Target, a bacterial DUF3024 domain-containing protein: MAFSEFEQKRYEKIVGSYIETRRPEPRIRDKLDISYRISGQSIEVFEVRPNWRDSSIIHEHPIAKATYVRTKNNWKIYWMRADLKWHGYEPDSTVKTLEQFIGVIDTDEFGCFWG

Starting antibody Fv, numbered sequentially along each chain: VH: DVQLQESGPSLVKPSQTLSLTCSVTGDTFRVRTWSWIRKFPGNRLEYMGFVSLFGTTRYNPSLKSRISITRDTSKNQYYLDLNSVTTEDTATYYCANGAFEYWGQGTLVTVSA VL: DIVLTQSPATLSVTPGNSVSLSCRASQSISDELHWYQQKSHESPRLLIKYTSESVSGIPSRFSGSGSGTDFTLSINSVETEDFGMYFCQQNYSFPRTFGGGTKLEIK

Modelled complex:
Amino acid sequence: MAFSEFEQKRYEKIVGSYIETRRPEPRIRDKLDISYRISGQSIEVFEVRPNWRDSSIIHEHPIAKATYVRTKNNWKIYWMRADLKWHGYEPDSTVKTLEQFIGVIDTDEFGCFWG
Amino acid sequence: DVQLQESGPSLVKPSQTLSLTCSVTGDTFRVRTWSWIRKFPGNRLEYMGFVSLFGTTRYNPSLKSRISITRDTSKNQYYLDLNSVTTEDTATYYCANGAFEYWGQGTLVTVSA
Amino acid sequence: DIVLTQSPATLSVTPGNSVSLSCRASQSISDELHWYQQKSHESPRLLIKYTSESVSGIPSRFSGSGSGTDFTLSINSVETEDFGMYFCQQNYSFPRTFGGGTKLEIK
Repeated sequence: MAFSEFEQKRYEKIVGSYIETRRPEPRIRDKLDISYRISGQSIEVFEVRPNWRDSSIIHEHPIAKATYVRTKNNWKIYWMRADLKWHGYEPDSTVKTLEQFIGVIDTDEFGCFWG
Repeated sequence: DVQLQESGPSLVKPSQTLSLTCSVTGDTFRVRTWSWIRKFPGNRLEYMGFVSLFGTTRYNPSLKSRISITRDTSKNQYYLDLNSVTTEDTATYYCANGAFEYWGQGTLVTVSA
Repeated sequence: DIVLTQSPATLSVTPGNSVSLSCRASQSISDELHWYQQKSHESPRLLIKYTSESVSGIPSRFSGSGSGTDFTLSINSVETEDFGMYFCQQNYSFPRTFGGGTKLEIK
């Protein structure tokens, strides 16, 4: 069920390249950064911020998730709402490629991912 | 939190281009999509379109390719150009973020000969 | 374009009473319906997002409900500061569209 080593390396290259273009300048990354993780058949994008009262506490704020569906060979797109649950992204609930997922979240046509 | 402020001329003649600037201050290091909305006399609101951080745009088809939204991220400024205006473009113009949580104060633009 | 029809156009209420404002979509928009308040000479203020999600800084007397095509904004025990215009807005399909508004005024 998890990605193969080849799949994981390929997806890391695609998403990692995108994240690097979105990351703030190095000098402010200890205040706000953007990262991703691969978990199971999902790729999650999130913000990283220190707690405003105690900077030793680091918060991850989920932004977007793509889950690969092997039986359909496509990706389901999710976003995080105020109830702290993943919800399907109804304008484009599925895409065929991970690059298309990147395009959807980069455009952010309704302000769901980046605000 | 961010603050938005529209600026530009309050009077534009028909057939000219309406040009407005949205200036963003405050918490500007977060990635955001920026939108323009206008409110006509009679309280009708119309979404005009957006620009993303990387320059992707999409415009309301009702504006029939008269609209251009551009940006200068180094200045945290976002621009609206509306070509070939008529008196029907008289409205209060707002800029807002993509989630419509932060709005500028609005600027009334009158199109009159 | 998705048309949002708000009713009534004007609603007169005595402070302390409760009211409900209606927004009807021309097609199902799931829960992608948001509510704004706009007072004279002010910018719109987001009250409720995604039908019923609260917004920080908004009094708890404001709540939302509905789904699909029929949505309601409820104001419990209206206060004098609540008078003004109310708009619904959808994020389901481009272009994003607004309702025509309901004016809430003192009876």

All structures were modelled, and each gain, loss or retention of binding was computed rather than measured.

## Candidate 1

Introduced together, heavy V31E, L53E and A99L and light Y92W were a large setback for predicted binding. Heavy V31 had rested against target R22 and W114, heavy L53 against target R22, and heavy A99 against the target's terminal G115. No reliable complex emerged, so the cause was unresolved, and the starting design remained the current lead.

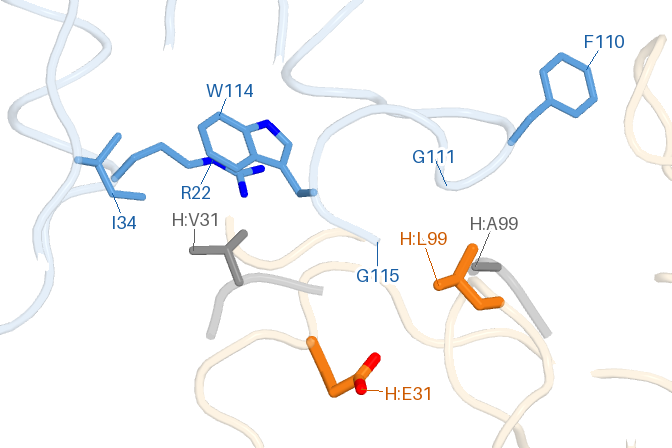
Heavy A99L and V31E near target R22, W114 and G115, with old side chains gray, new ones orange and target residues blue. The close-ups each come from a single predicted structure, whose polar contacts are dashed; some don't hold up in repeat predictions, and the text doesn't count them.

## Candidate 2

The form carrying heavy R58K and G98R and light Y92S and F94W was predicted to grip the target far less tightly. Heavy K58 kept the salt bridge to target E109, and light W94 still lay against that residue. Heavy R98 reached target D108, F110 and G111 but lost the glycine's backbone hydrogen bond to target G115, a possible cause that was not isolated.

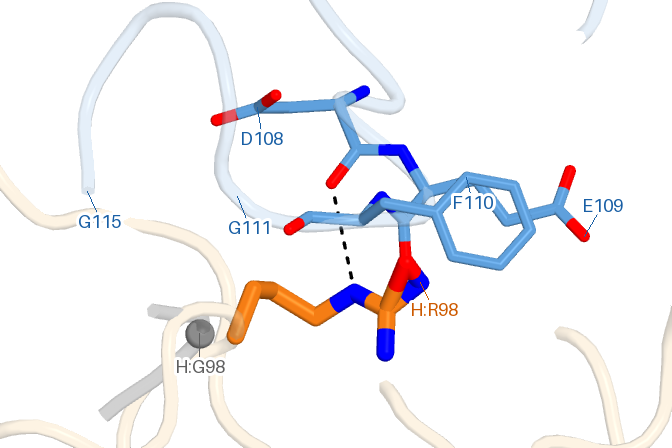
Heavy G98R beside target D108, F110, G111 and G115.

## Candidate 3

Heavy L53S, applied alone, yielded a looser predicted binder. In CDR-H2, leucine's packing against target R22 gave way to a hydrogen bond, while heavy R32 approached that like-charged arginine and heavy R30 lost its salt bridge to target E47. Nonpolar contact with R22 appeared more valuable here than a polar bond.

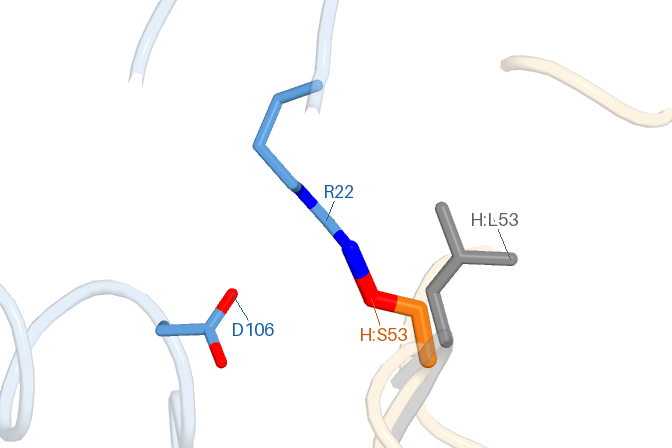
Heavy L53S beside target R22 and D106.

## Candidate 4

With heavy T33S, F54W and G98W and light Y92F, predicted binding fell steeply. The complex could not be modelled reliably. Heavy T33 and G98 had both bonded to target G115 through their backbones, and tryptophan at heavy 98 may have crowded that close approach.

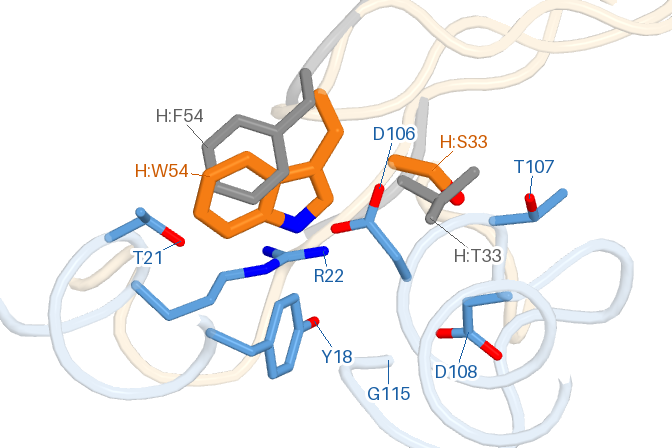
Heavy F54W and T33S, overlaid on the earlier pose, near target Y18, R22, D106 and G115.

## Candidate 5

Binding was evaluated for heavy F50Y with light Y92K, S93Q and R96D, which hurt it severely in the prediction. No dependable pose resulted. Light R96 had bonded to the backbone of target F110; aspartate would remove that donor and bring negative charge toward target E109, although its individual effect was unknown.

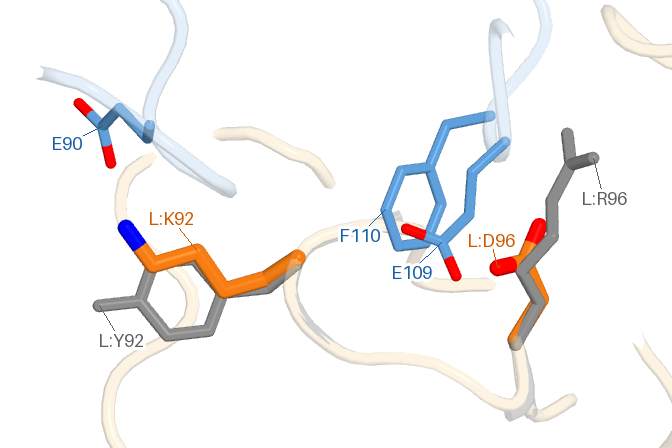
Light R96D and Y92K, overlaid on the earlier pose, near target E90, E109 and F110.

## Candidate 6

Heavy T33I was scored as probably a much worse binder. This single CDR-H1 replacement left no trustworthy pose. The original hydrogen bond to target G115 used only backbone atoms, so the result suggested that the side chain also mattered, through its small size or its hydroxyl.

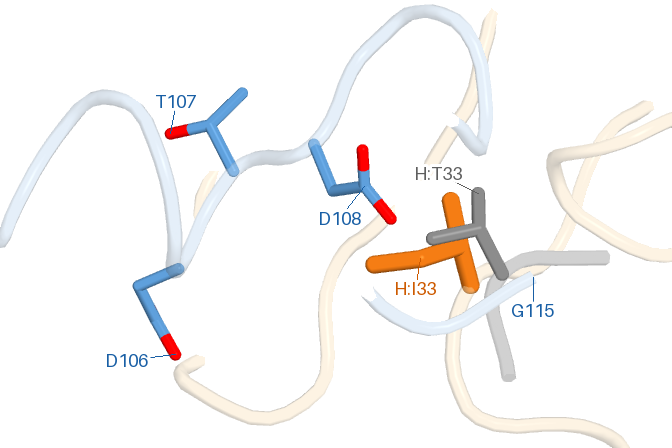
Heavy T33I near target D106, T107, D108 and G115.

## Candidate 7

Introduced as a set, heavy F29L, S52D and G98E and light Y92K were a major setback for modelled binding. The antibody could not be placed with confidence. Heavy S52 had grazed target D106 and heavy G98 had bonded to target G115, so the new carboxylates may have been repelled by this acidic end of the target.

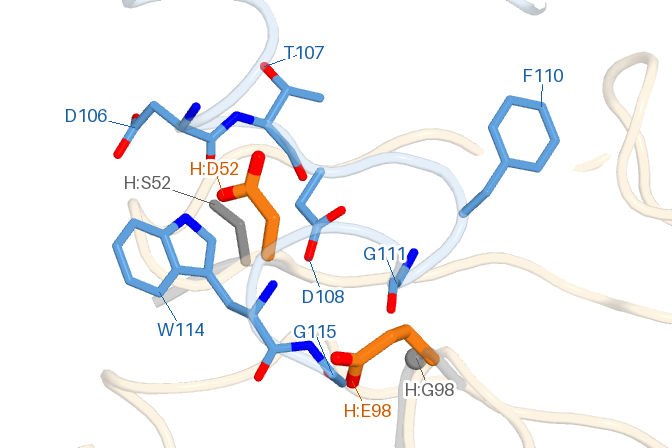
Heavy G98E and S52D, overlaid on the earlier pose, near target D106, D108 and G115.

## Candidate 8

The light N91Q form was expected to grip the target about as tightly as the current lead. Both amides lay against target F110, suggesting that this CDR-L3 position tolerated the extra length without profiting from it. The starting design was retained.

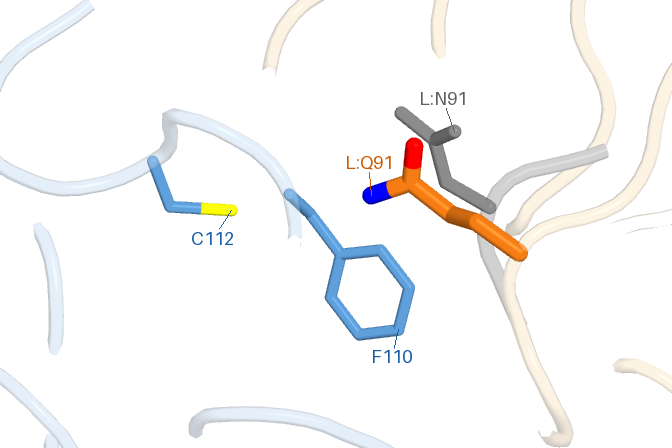
Light N91Q beside target F110 and C112.

## Candidate 9

Light S30N, E32M, F94K and R96P yielded a binder predicted to be roughly equivalent to the current lead. Light N30 bonded to target E90, light M32 traded an unfavorable approach to E90 for packing on target W79, and light K94 met target E109 and F110. Light P96 lost arginine's hold on F110, although light N91 gained a bond to that residue's backbone. Gains and losses may have cancelled, and none of these replacements was kept.

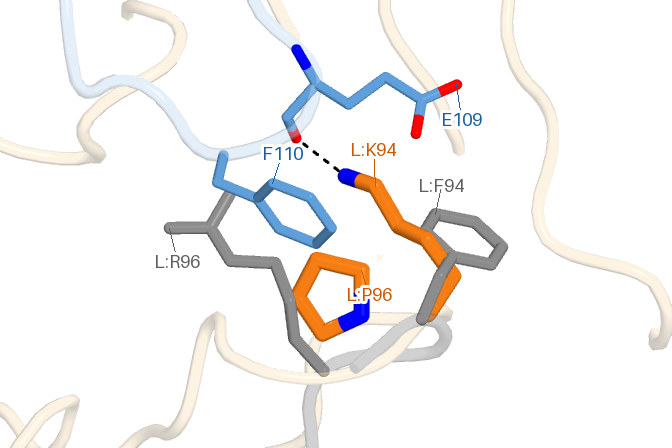
Light F94K and R96P near target E109 and F110.

## Candidate 10

When heavy F54L was made, predicted binding rose substantially. Phenylalanine had contacted target T21, R22 and D106; leucine instead met target Y18 and D106 and formed a backbone hydrogen bond to the latter. The smaller hydrophobe apparently seated CDR-H2 better against these helical residues. Light E53 also gained contact with target A82, and light N91 bonded to the backbone of target F110. This candidate became the current lead.

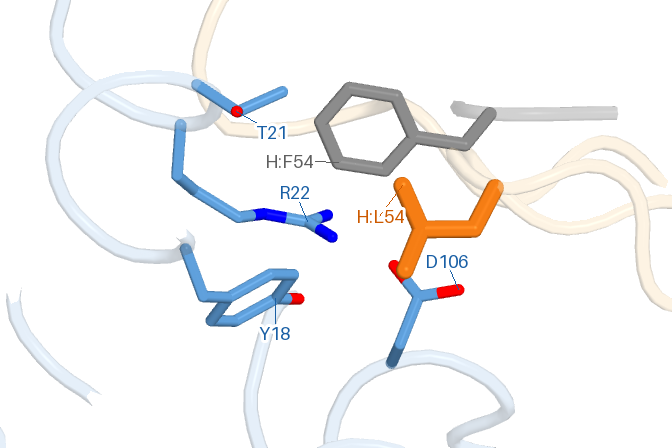
Heavy F54L among target Y18, T21, R22 and D106.

## Candidate 11

Binding was next computed for heavy R32Y, L53I and L54N with light R96Y, which harmed it greatly. No credible pose was obtained. The set removed leucine's nonpolar contact with target Y18, along with the arginines that had bonded to the backbones of target T21 and E109; these losses could not be separated.

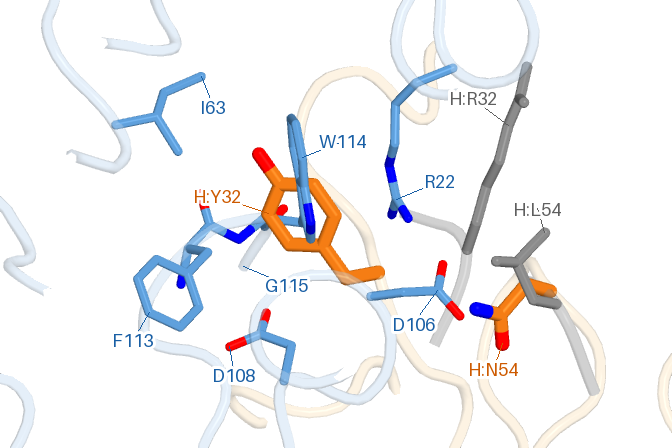
Heavy R32Y and L54N, overlaid on the earlier pose, near target R22, D106 and W114.

## Candidate 12

Heavy V31L was predicted to be a better binder. In the current lead, valine had no persistent target contact, whereas the longer leucine reached a hydrophobic patch of target P24, L32 and I34. Filling it plausibly outweighed the lost contact between heavy F29 and target L32. Heavy R30 also gained a bond to the backbone of target R23. The replacement joined heavy F54L in the current lead.

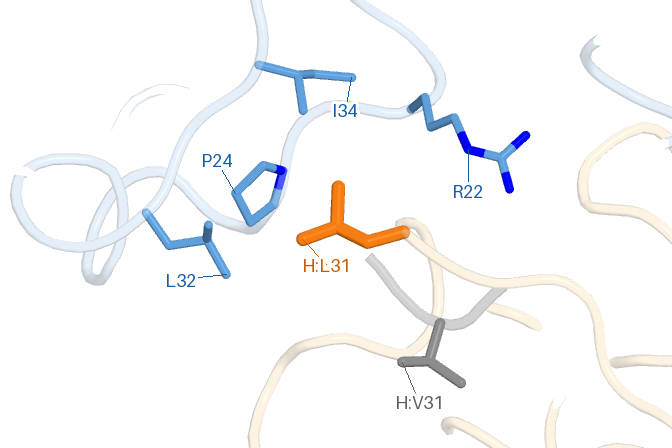
Heavy V31L near target P24, L32 and I34, with the old binder overlaid on the new pose.

## Candidate 13

Introduced into the current lead, heavy R30N and light Y50R, E53Q and F94D were a severe setback for predicted binding. Light Q53 gave up the salt bridge to target R81, light R50 placed positive charge beside that arginine, and light D94 placed negative charge beside target E109. Heavy N30 retained contact with target R22, so mismatched light-chain charges were a plausible, though unproven, explanation.

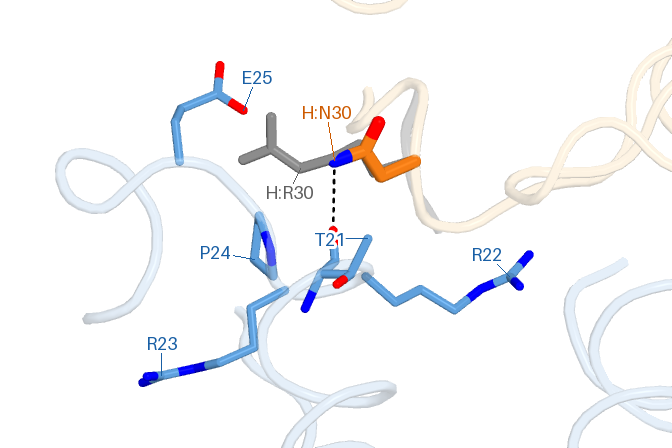
Heavy R30N near target T21, R22 and R23.

## Candidate 14

The form with heavy D27S, L31M, R32F and S52T gripped the target far less tightly in the prediction. Heavy S27 lost the salt bridge to target R27, heavy M31 left the hydrophobic patch, and heavy F32 only brushed target R22. Hydrogen bonds from heavy 52 and 54 to target D106 also disappeared. Both CDR-H1 and CDR-H2 seemed to have loosened.

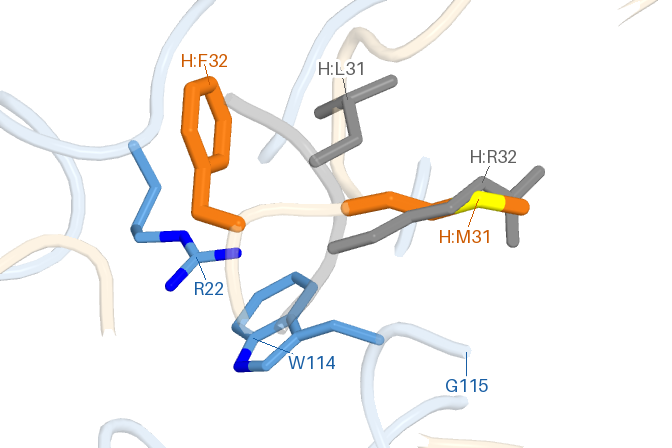
Heavy L31M and R32F near target R22, W114 and G115, with the old binder overlaid on the new pose.

## Candidate 15

Heavy R32K and F50L with light E32M and F94S yielded a tighter predicted binder. Heavy 32 exchanged a backbone bond with target R22 for a bond to the backbone of target W114, while heavy L31 took up bonding to R22. Heavy L50 kept contact with target E109 but released T107. Light M32 packed against target W79, and light S94 turned a glancing contact into a hydrogen bond with E109. Heavy T33 also bonded to the backbones of target D106 and T107. No replacement could be credited alone, and all were carried into the current lead.

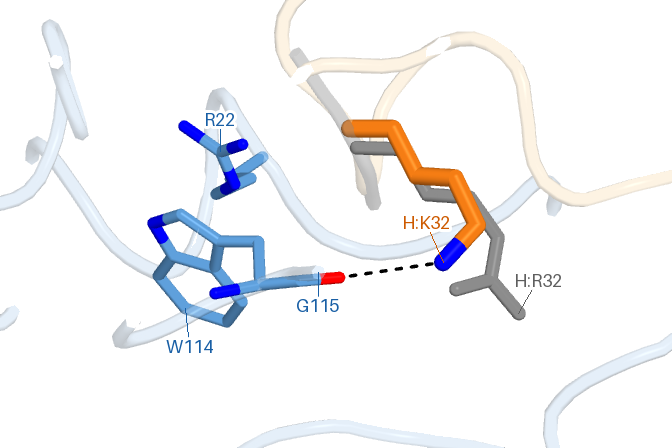
Heavy R32K near target R22, W114 and G115.

## Candidate 16

With heavy R30Y, predicted binding went down. Tyrosine packed against target P24 and L32 and bonded to target E47, but arginine's bonds to the backbones of target T21 and R23 were lost, as was heavy D27's contact with target I28. The new contacts apparently did not compensate, and the current lead stood.

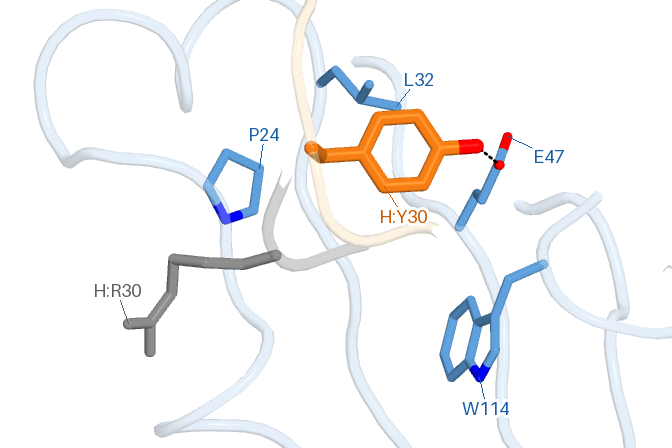
Heavy R30Y near target P24, L32 and E47, with the old binder overlaid on the new pose.

## Resulting design

Candidate 15 was the best overall, with a confidently modelled interface and far better predicted binding than the start. It carried heavy V31L, R32K, F50L and F54L and light E32M and F94S.

Its sequence was: VH: DVQLQESGPSLVKPSQTLSLTCSVTGDTFRLKTWSWIRKFPGNRLEYMGLVSLLGTTRYNPSLKSRISITRDTSKNQYYLDLNSVTTEDTATYYCANGAFEYWGQGTLVTVSA VL: DIVLTQSPATLSVTPGNSVSLSCRASQSISDMLHWYQQKSHESPRLLIKYTSESVSGIPSRFSGSGSGTDFTLSINSVETEDFGMYFCQQNYSSPRTFGGGTKLEIK

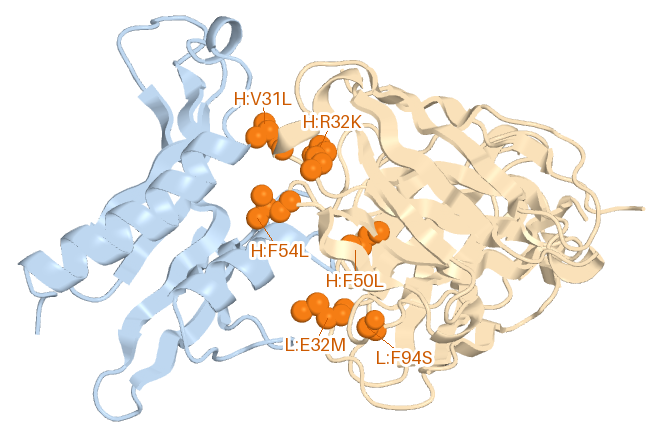
The whole final complex, with the target pale blue, the binder pale orange and side chains differing from the start as orange spheres.

## What the predictions favored

Single replacements gave the clearest guidance. The predictions favored leucine at heavy 54 against target Y18 and D106, at heavy 31 against target L32 and I34, and at heavy 53 against target R22. They also favored heavy R30 and T33, which donated hydrogen bonds to the target backbone.

With less direct support, they favored complementary charges, with light D31 and E53 at target R81 and heavy R58 at target E109. Light M32 and Y50 covered target W79, light S94 bonded to E109, and either asparagine or glutamine at light 91 suited target F110.

Serine at heavy 53, isoleucine at heavy 33 and tyrosine at heavy 30 were individually disfavored. Replacing heavy G98 or placing like charges beside target D106, R81 or E109 also appeared best avoided, although that evidence came from combined replacements.